# Substitutions in a minibinder against a Thermomonosporaceae thioesterase domain-containing protein

Target sequence: MSVEAEAAELWNTLSGAELIQAIADGRFPEISDVNTHIGQVLVTAEPGRVEISWTPDEKLCNPGGTVHGGYIAMILDNAVCLAGASTCERFMPMLTLNLNVDYLRSVLAGQTYTVTGTCVHPGRTRMVSNAVITDAAGRPAAQASASVLPNKAFAR

Starting binder sequence: GPTDSPEVLDLIFAIAKVLAPGGMTKAEAFYFAQIGAKIKLKGQNYTYSDIQQISDALYEKYKKDKKELEN

Predicted complex (target, then binder):
Amino acid sequence: MSVEAEAAELWNTLSGAELIQAIADGRFPEISDVNTHIGQVLVTAEPGRVEISWTPDEKLCNPGGTVHGGYIAMILDNAVCLAGASTCERFMPMLTLNLNVDYLRSVLAGQTYTVTGTCVHPGRTRMVSNAVITDAAGRPAAQASASVLPNKAFAR
Amino acid sequence: GPTDSPEVLDLIFAIAKVLAPGGMTKAEAFYFAQIGAKIKLKGQNYTYSDIQQISDALYEKYKKDKKELEN
């Protein structure tokens, strides 16, 4: 019961950034099986900025031995959406309107990357966010820009 | 499966009611069914179809439409 009571209190009282941090801290459940599948690990969230740690498993690779560009796009999409959600008074899932991805360096299985999402325009009905994947040396591997919308079904 | 146990469904409904005490939309019902499953069905196998069945039942029990600027 204490886990259930904590989840309800967090959902109803925390800001978007605080709820994302609660997920990162294990205080609120991660419900997205696809995010778990790709190996996304939330690290920090603050208003307008989220950080994800990503060590892609070899199962995400194409036959050429590098991580499939679709999975790179998916974690960038997650980062731009979480960055938008982190600006909201209460957490709302985000809807992606567009995502533009630049693939800069190969992403390799077993290497640990940092994915940083930043909301540059926290508009009430349209948010603009960017995300970047950087390797351990600080070199960019991929980046994205996106427009996202809060899912109003979750307004509260 | 999980949808065959009234006791598990009642616990998931109780979690959803606390998360959305004023009722829920269809989208919220699906989201809350997943939260309830992660808490109460931890370590059990369940499918997307199981979540959808729970979600439909939650929505029928706690439904509301969220609209802004209609009136």

The target was a thioesterase domain-containing protein from Thermomonosporaceae, and the binder was a 71-residue miniprotein with three helices. The site comprised three parts of the target: an N-terminal helix carrying E4, A8, W11 and N12, a stretch from F28 to D33, and a C-terminal segment from A153 to R156. The starting binder met this surface mainly through helix 2, with further contacts from helix 1, the loop between them and K66 in helix 3.

Every structure and outcome described here was computed, and none comes from a measurement.

## K38->L

Replacing the binder's K38 with leucine made predicted binding far weaker than that of the starting design. This helix 2 lysine had rested against target I31 and formed a salt bridge with target D33. Leucine could supply a nonpolar surface but no charge, so the missing ion pair was a plausible cause. The variant could not be placed reliably on the target, which left its contacts unknown.

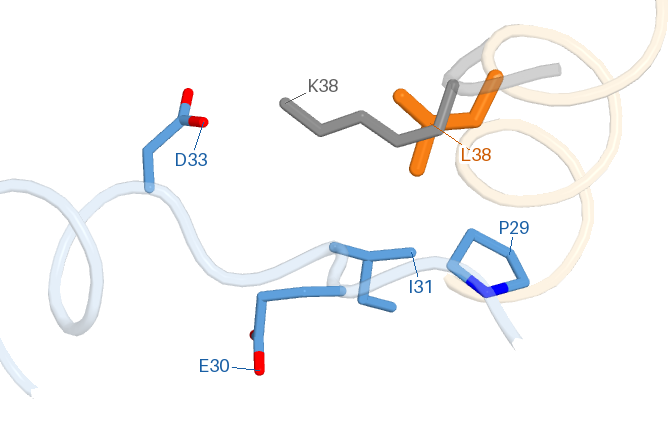
K38->L is shown near target P29, E30, I31 and D33, with the old side chain in gray, the new one in orange and target residues in blue. Only one of the repeated predictions is pictured each time, with dashes for its possible hydrogen bonds; some don't hold up in repeat predictions, and the text doesn't count them.

## Q34->K

The design carrying Q34->K, also in helix 2, scored far below the start. Lysine kept the glutamine's contact with target I31 and added a salt bridge to target D33, while binder K66 lost its hydrogen bond to the backbone of target A155. These contacts did not readily explain so large a drop. One possibility was that a second positive charge, one turn from binder K38, repelled that lysine or competed with it for the same aspartate.

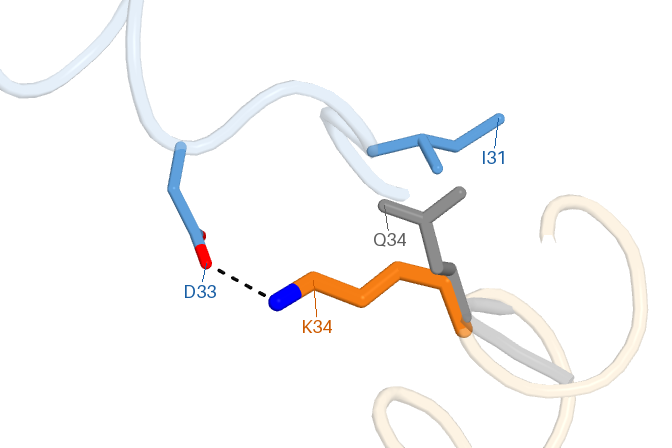
Binder substitution Q34->K is shown with target I31 and D33.

## I35->E

I35->E was strongly disfavored by the calculation relative to the starting design. The binder's isoleucine had projected from helix 2 onto the ring of target F28, and with glutamate there was no dependable model of the complex. Burying a carboxylate against a nonpolar surface costs it its surrounding water and offers no partner in return, which probably accounted for the loss.

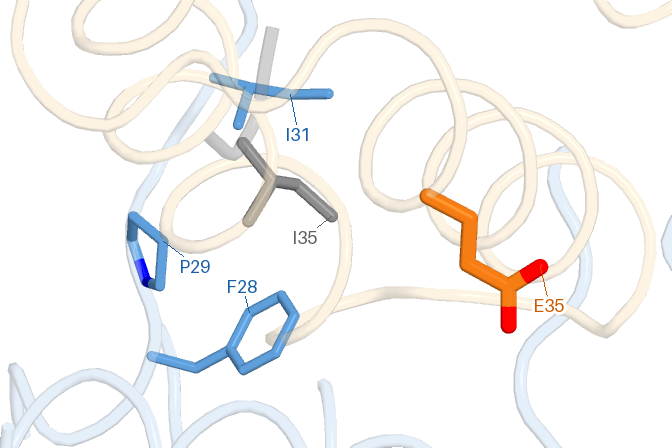
I35->E is shown near target F28, P29 and I31, with the variant laid onto the earlier design's pose.

## Y31->F and F32->L

With Y31->F and F32->L together in helix 2, the binder was predicted to bind far more weakly than the start. Its Y31 had touched target W11, I31, P93 and F154, linking several parts of the site, and its F32 had also leaned on target W11. The variant's binding arrangement was uncertain. Both substitutions were chemically mild, one removing a hydroxyl and the other trading a ring for a smaller branched group. The result suggested a closely fitted patch, though either substitution could have been responsible.

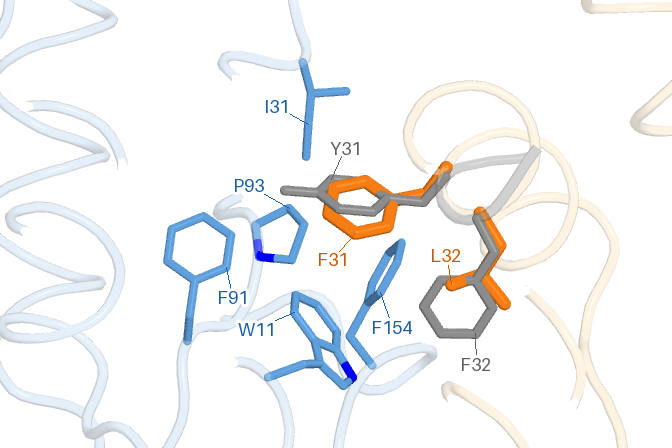
Y31->F and F32->L appear with target W11, I31, F91, P93 and F154.

## T25->F

Predicted affinity was lower than the start's after T25->F, in the loop between the binder's first two helices. Threonine had sat against target A153 and hydrogen-bonded to its backbone. Phenylalanine only grazed that alanine, and the bond from binder K66 to target A155 was again absent. A small hydroxyl-bearing residue seemed to suit this stretch of target backbone better than a large ring with no hydrogen-bonding group.

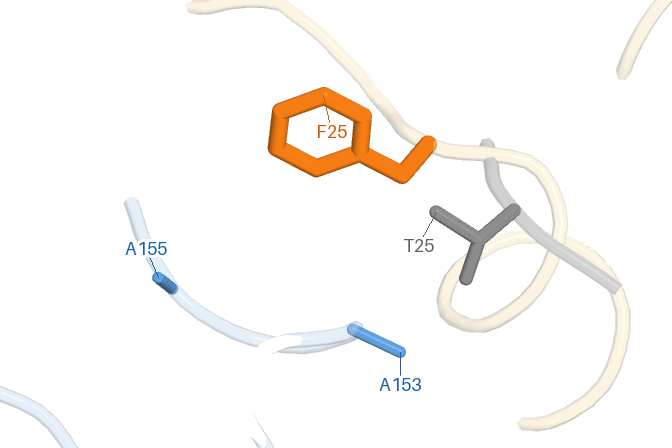
T25->F is drawn beside target A153 and A155.

## I15->K and I39->V

Combining I15->K in helix 1 with I39->V in helix 2 gave a design that scored far below the start. Both binder isoleucines had lain against target E4, and the variant yielded no trustworthy placement. A lysine near a glutamate might look attractive, but it may have put a charge where nonpolar packing was needed. Valine also shortened the other side chain by a carbon, and the two effects could not be separated.

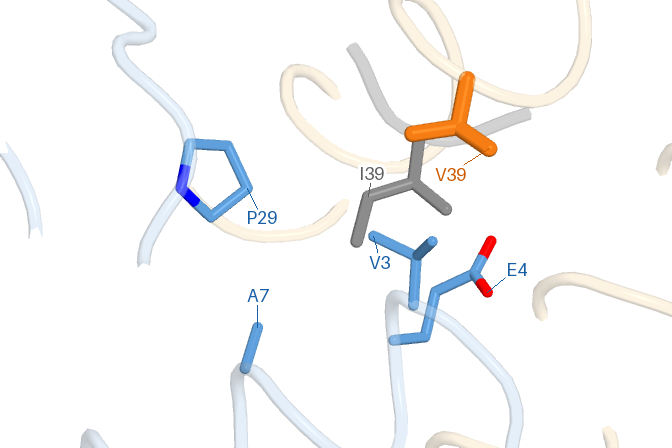
The I39->V substitution is shown with target V3, E4, A7 and P29.

## V18->I

V18->I in helix 1 left predicted binding about the same, and the start remained the best design so far. Like valine, isoleucine touched target A8 and made a backbone hydrogen bond to target N12, so the extra carbon found no new partner. The bond from binder K66 to target A155 disappeared here without an evident penalty, which argued against it as the main cause of the drops with Q34->K and T25->F.

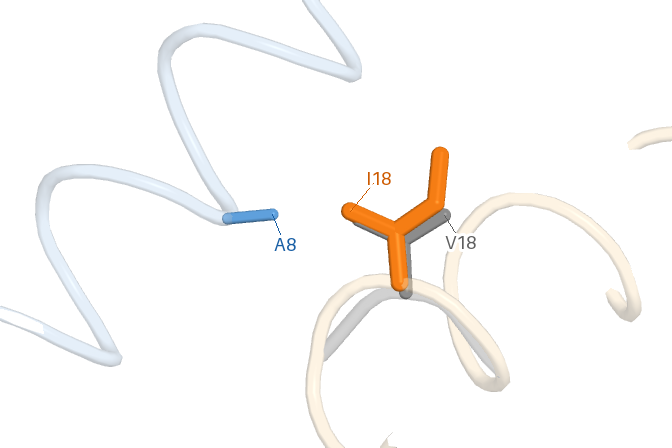
V18->I is shown next to target A8.

## G36->I

The binder with G36->I in helix 2 was predicted to bind far more tightly than the start, and it became the best design so far. Neither glycine nor isoleucine made a consistent contact with the target, but the binder shifted on the site. In helix 1, binder L11 gained a contact with target E4, binder V18 with target E9, and binder L19 with target N12. Meanwhile binder L19 left target W11, and binder T25 and E28 stopped packing against target A153.

The benefit therefore appeared to be indirect. Glycine is flexible and poor at stabilizing helices, and isoleucine may have steadied helix 2 or filled space within the binder, changing how helix 1 was presented. I36 was carried forward.

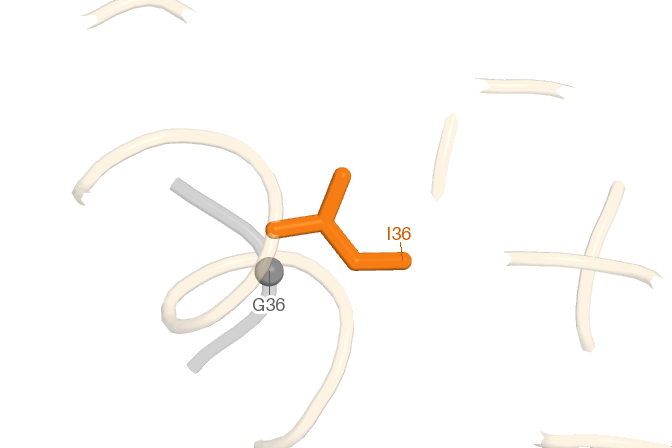
G36->I is shown with no target residue close enough to be drawn.

## L11->M

Added to the G36->I design, L11->M made no appreciable difference to predicted affinity and was not kept. Methionine met target E4 from helix 1, as leucine had. Binder E28 picked up a contact with target R156, while binder I35 lost one with target E4. The two similarly sized nonpolar side chains appeared interchangeable here.

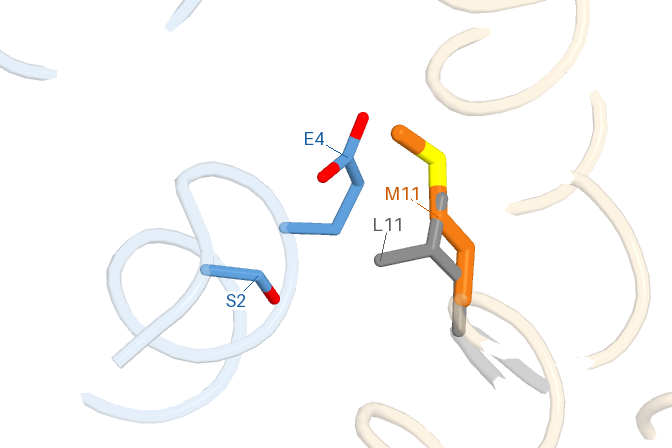
L11->M appears alongside target S2 and E4.

## L11->A

At the same position, L11->A was favored by the calculation over the G36->I design. Alanine still reached target E4. Binder V18 gained a contact with target A5, and binder K40 recovered a salt bridge to target E4 that had been present at the start, although binder I35 lost its contact with that glutamate. Since leucine and methionine had fared alike, the smaller side chain may have let helix 1 settle closer to the target's N-terminal helix. The best design so far now carried A11 and I36.

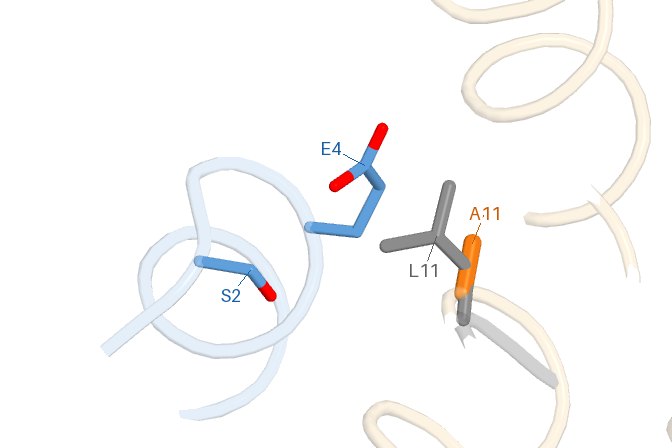
L11->A appears alongside target S2 and E4.

## A27->Y

A27->Y, near the beginning of helix 2, weakened predicted binding relative to the best design so far and was set aside. Tyrosine touched the same target residues as alanine, A153 and F154, so the contacts gave no clear reason. The ring may have crowded a close approach to the target's C-terminal segment.

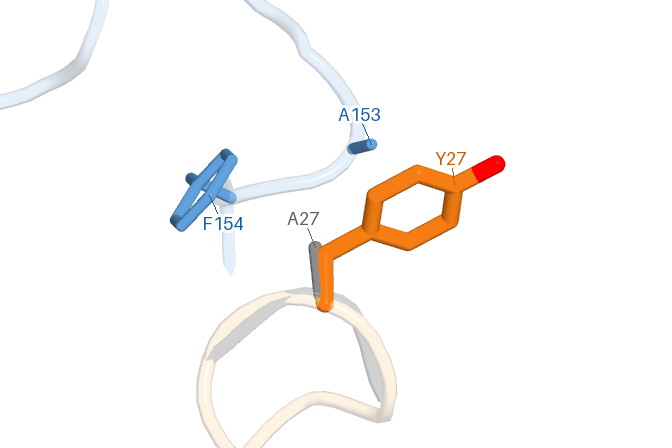
A27->Y is drawn with target A153 and F154.

## I15->V and L19->F

Predicted affinity was higher when I15->V and L19->F were added to helix 1 of the best design so far. Valine preserved the isoleucine's contact with target E4. Where leucine had touched target A8 and N12, phenylalanine also reached target W11 and R156, spanning the N-terminal helix and the C-terminal segment. Helix 2 made new contacts too: binder F32 with target F28, binder I36 with target E4, and binder I39 with target V3.

An aromatic ring is a good neighbor for both tryptophan and arginine, making F19 an appealing explanation, but the smaller V15 might also have eased the fit. Neither was tried alone, and both were carried forward with A11 and I36.

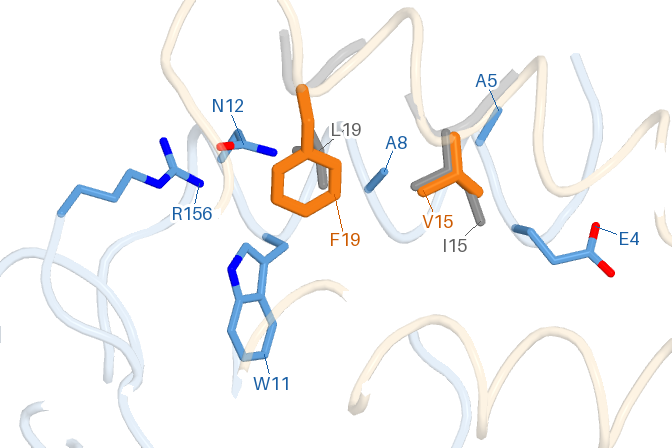
L19->F and I15->V are shown with target E4, A5, A8, W11, N12 and R156.

## Q53->I and K61->Q

The design with Q53->I and K61->Q scored about level with the best design so far. Both positions lay in the binder's helix 3, and neither engaged the target consistently before or after substitution. That fitted the lack of a net effect, and the pair was not retained.

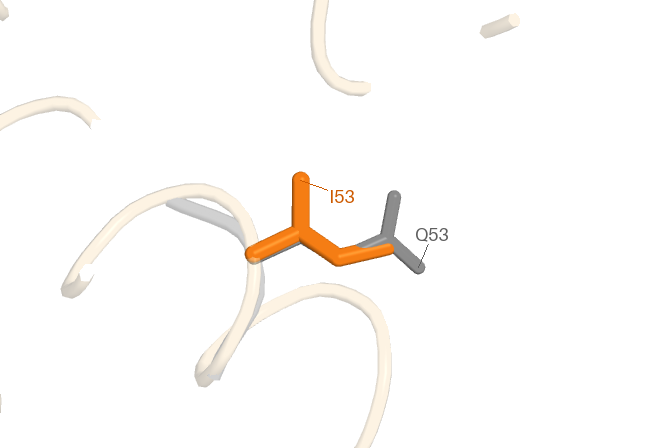
Q53->I is shown with no target residue near enough to appear.

## K40->Y

The calculation showed no real preference between K40->Y and the best design so far, so lysine stayed. From helix 2, it had both packed against target E4 and paired with its charge. Tyrosine kept the packing and replaced the salt bridge with a hydrogen bond, while binder I36 and I39 lost touch with the same glutamate. A positive charge at binder position 40 thus seemed dispensable.

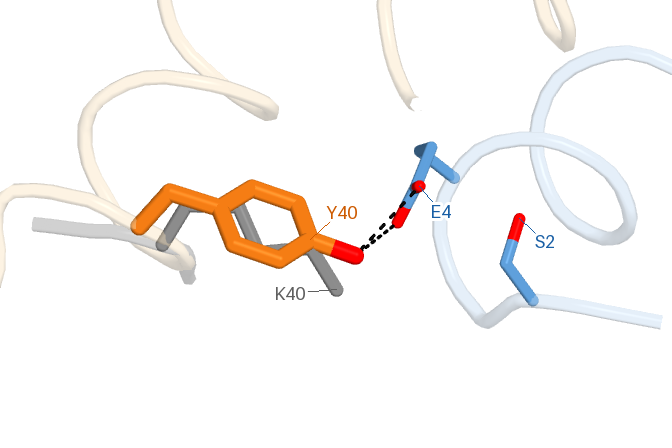
K40->Y is shown near target S2 and E4.

## F19->V and E28->L

With F19->V in helix 1 and E28->L in helix 2, the binder was predicted to bind more weakly than the best design so far. Valine only brushed target A8 and N12 and no longer reached target W11 or R156. Leucine kept the glutamate's packing against target W11 and F154, but could not reproduce its hydrogen bond to the tryptophan or its salt bridge with target R156.

Binder G23 and T25 also lost their contacts with target R156, and binder F32 parted from target F28, though binder V18 regained its backbone hydrogen bond to target N12. The loss of interactions around the arginine was a likely cause, to which either substitution could have contributed.

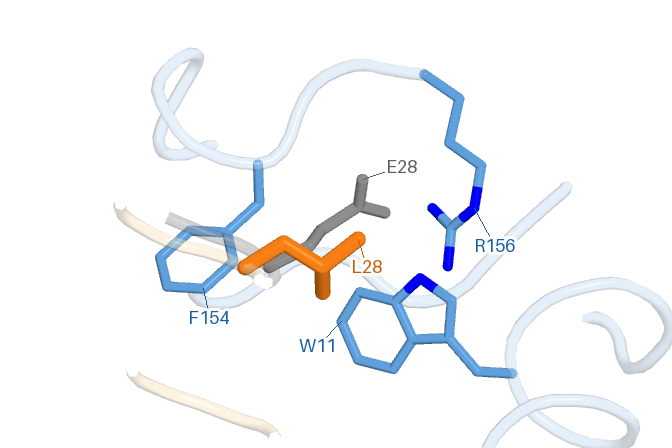
The E28->L substitution is drawn with target W11, F154 and R156.

## F19->R and G23->W

The pairing of F19->R with the loop substitution G23->W scored below the best design so far. Arginine lay against target A8 and N12 and hydrogen-bonded to the latter, but it lost target W11 and brought a positive charge close to target R156. Glycine had made a backbone hydrogen bond to that target arginine, whereas tryptophan found no lasting contact.

Once more, binder T25 left target R156 and binder F32 left target F28, while binder V18 bonded through its backbone to target N12. Charge repulsion, a loop shape that depended on glycine, or both could have explained the result.

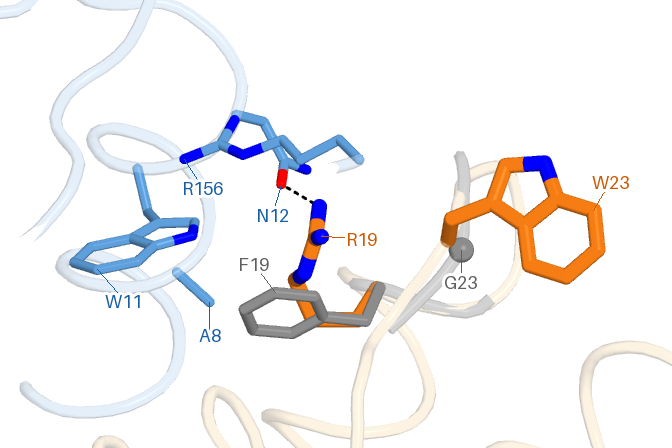
F19->R and G23->W appear with target A8, W11, N12 and R156.

## I39->M and K40->A

Predicted binding was essentially unchanged from the best design so far after I39->M and K40->A in helix 2, and neither was adopted. Methionine covered target V3 and E4 as isoleucine had. Alanine gave up the lysine's salt bridge and scarcely reached target E4. Compensation by methionine could not be excluded, but the result agreed with K40->Y in suggesting that this ion pair contributed little.

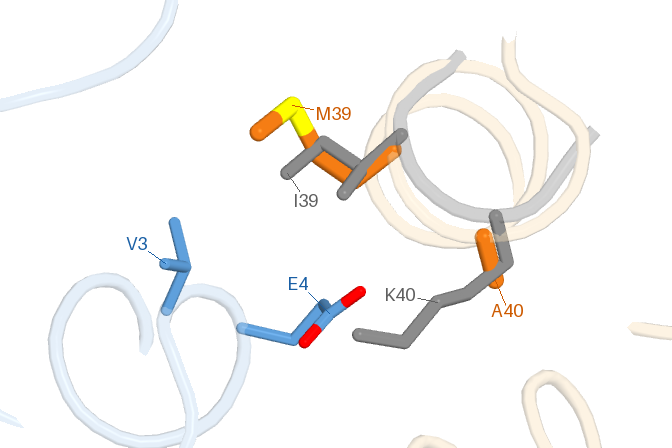
I39->M and K40->A are shown beside target V3 and E4.

## The design with L11->A, I15->V, L19->F and G36->I

Sequence of the best design overall: GPTDSPEVLDAIFAVAKVFAPGGMTKAEAFYFAQIIAKIKLKGQNYTYSDIQQISDALYEKYKKDKKELEN

This design scored far above the start, and its interface was modelled with confidence. The largest step came with G36->I, followed by gains from L11->A and from I15->V together with L19->F.

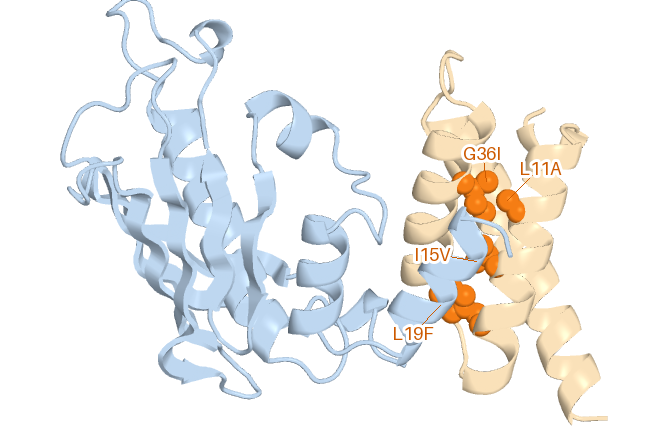
The whole final complex is shown with the target in pale blue, the binder in pale orange and the side chains that differ from the start as orange spheres.

## What the predictions favored against this target

The predictions favored a nonpolar, partly aromatic face on binder helix 2, with Y31, F32 and I35 covering the patch formed by target W11, F28, I31 and F154. Beside it, they preferred a neutral binder Q34 and a positive binder K38 paired with target D33. A charge at binder position 34 or 35, leucine at 38 and the joint trimming of both aromatics were all strongly disfavored.

Toward the target's C-terminal segment, the preferred binder had an aromatic F19 and an acidic E28, each reaching target W11 and R156. Small binder residues completed this region: G23 bonded through its backbone to target R156, T25 bonded to the backbone of target A153, and A27 lay against target A153 and F154. Bulky rings at binder positions 25 and 27 lowered predicted affinity, while the evidence for positions 19, 23 and 28 came only from paired substitutions.

Around target E4, the calculation favored compact nonpolar binder residues, A11 and V15, with isoleucine or methionine at 39 and, above all, isoleucine in place of glycine at 36. Matching the glutamate's charge appeared to matter less than fit, since binder K40 was replaceable and the design containing K15 and V39 scored far lower. The changes tried at binder positions 18, 53 and 61 made little difference to predicted binding.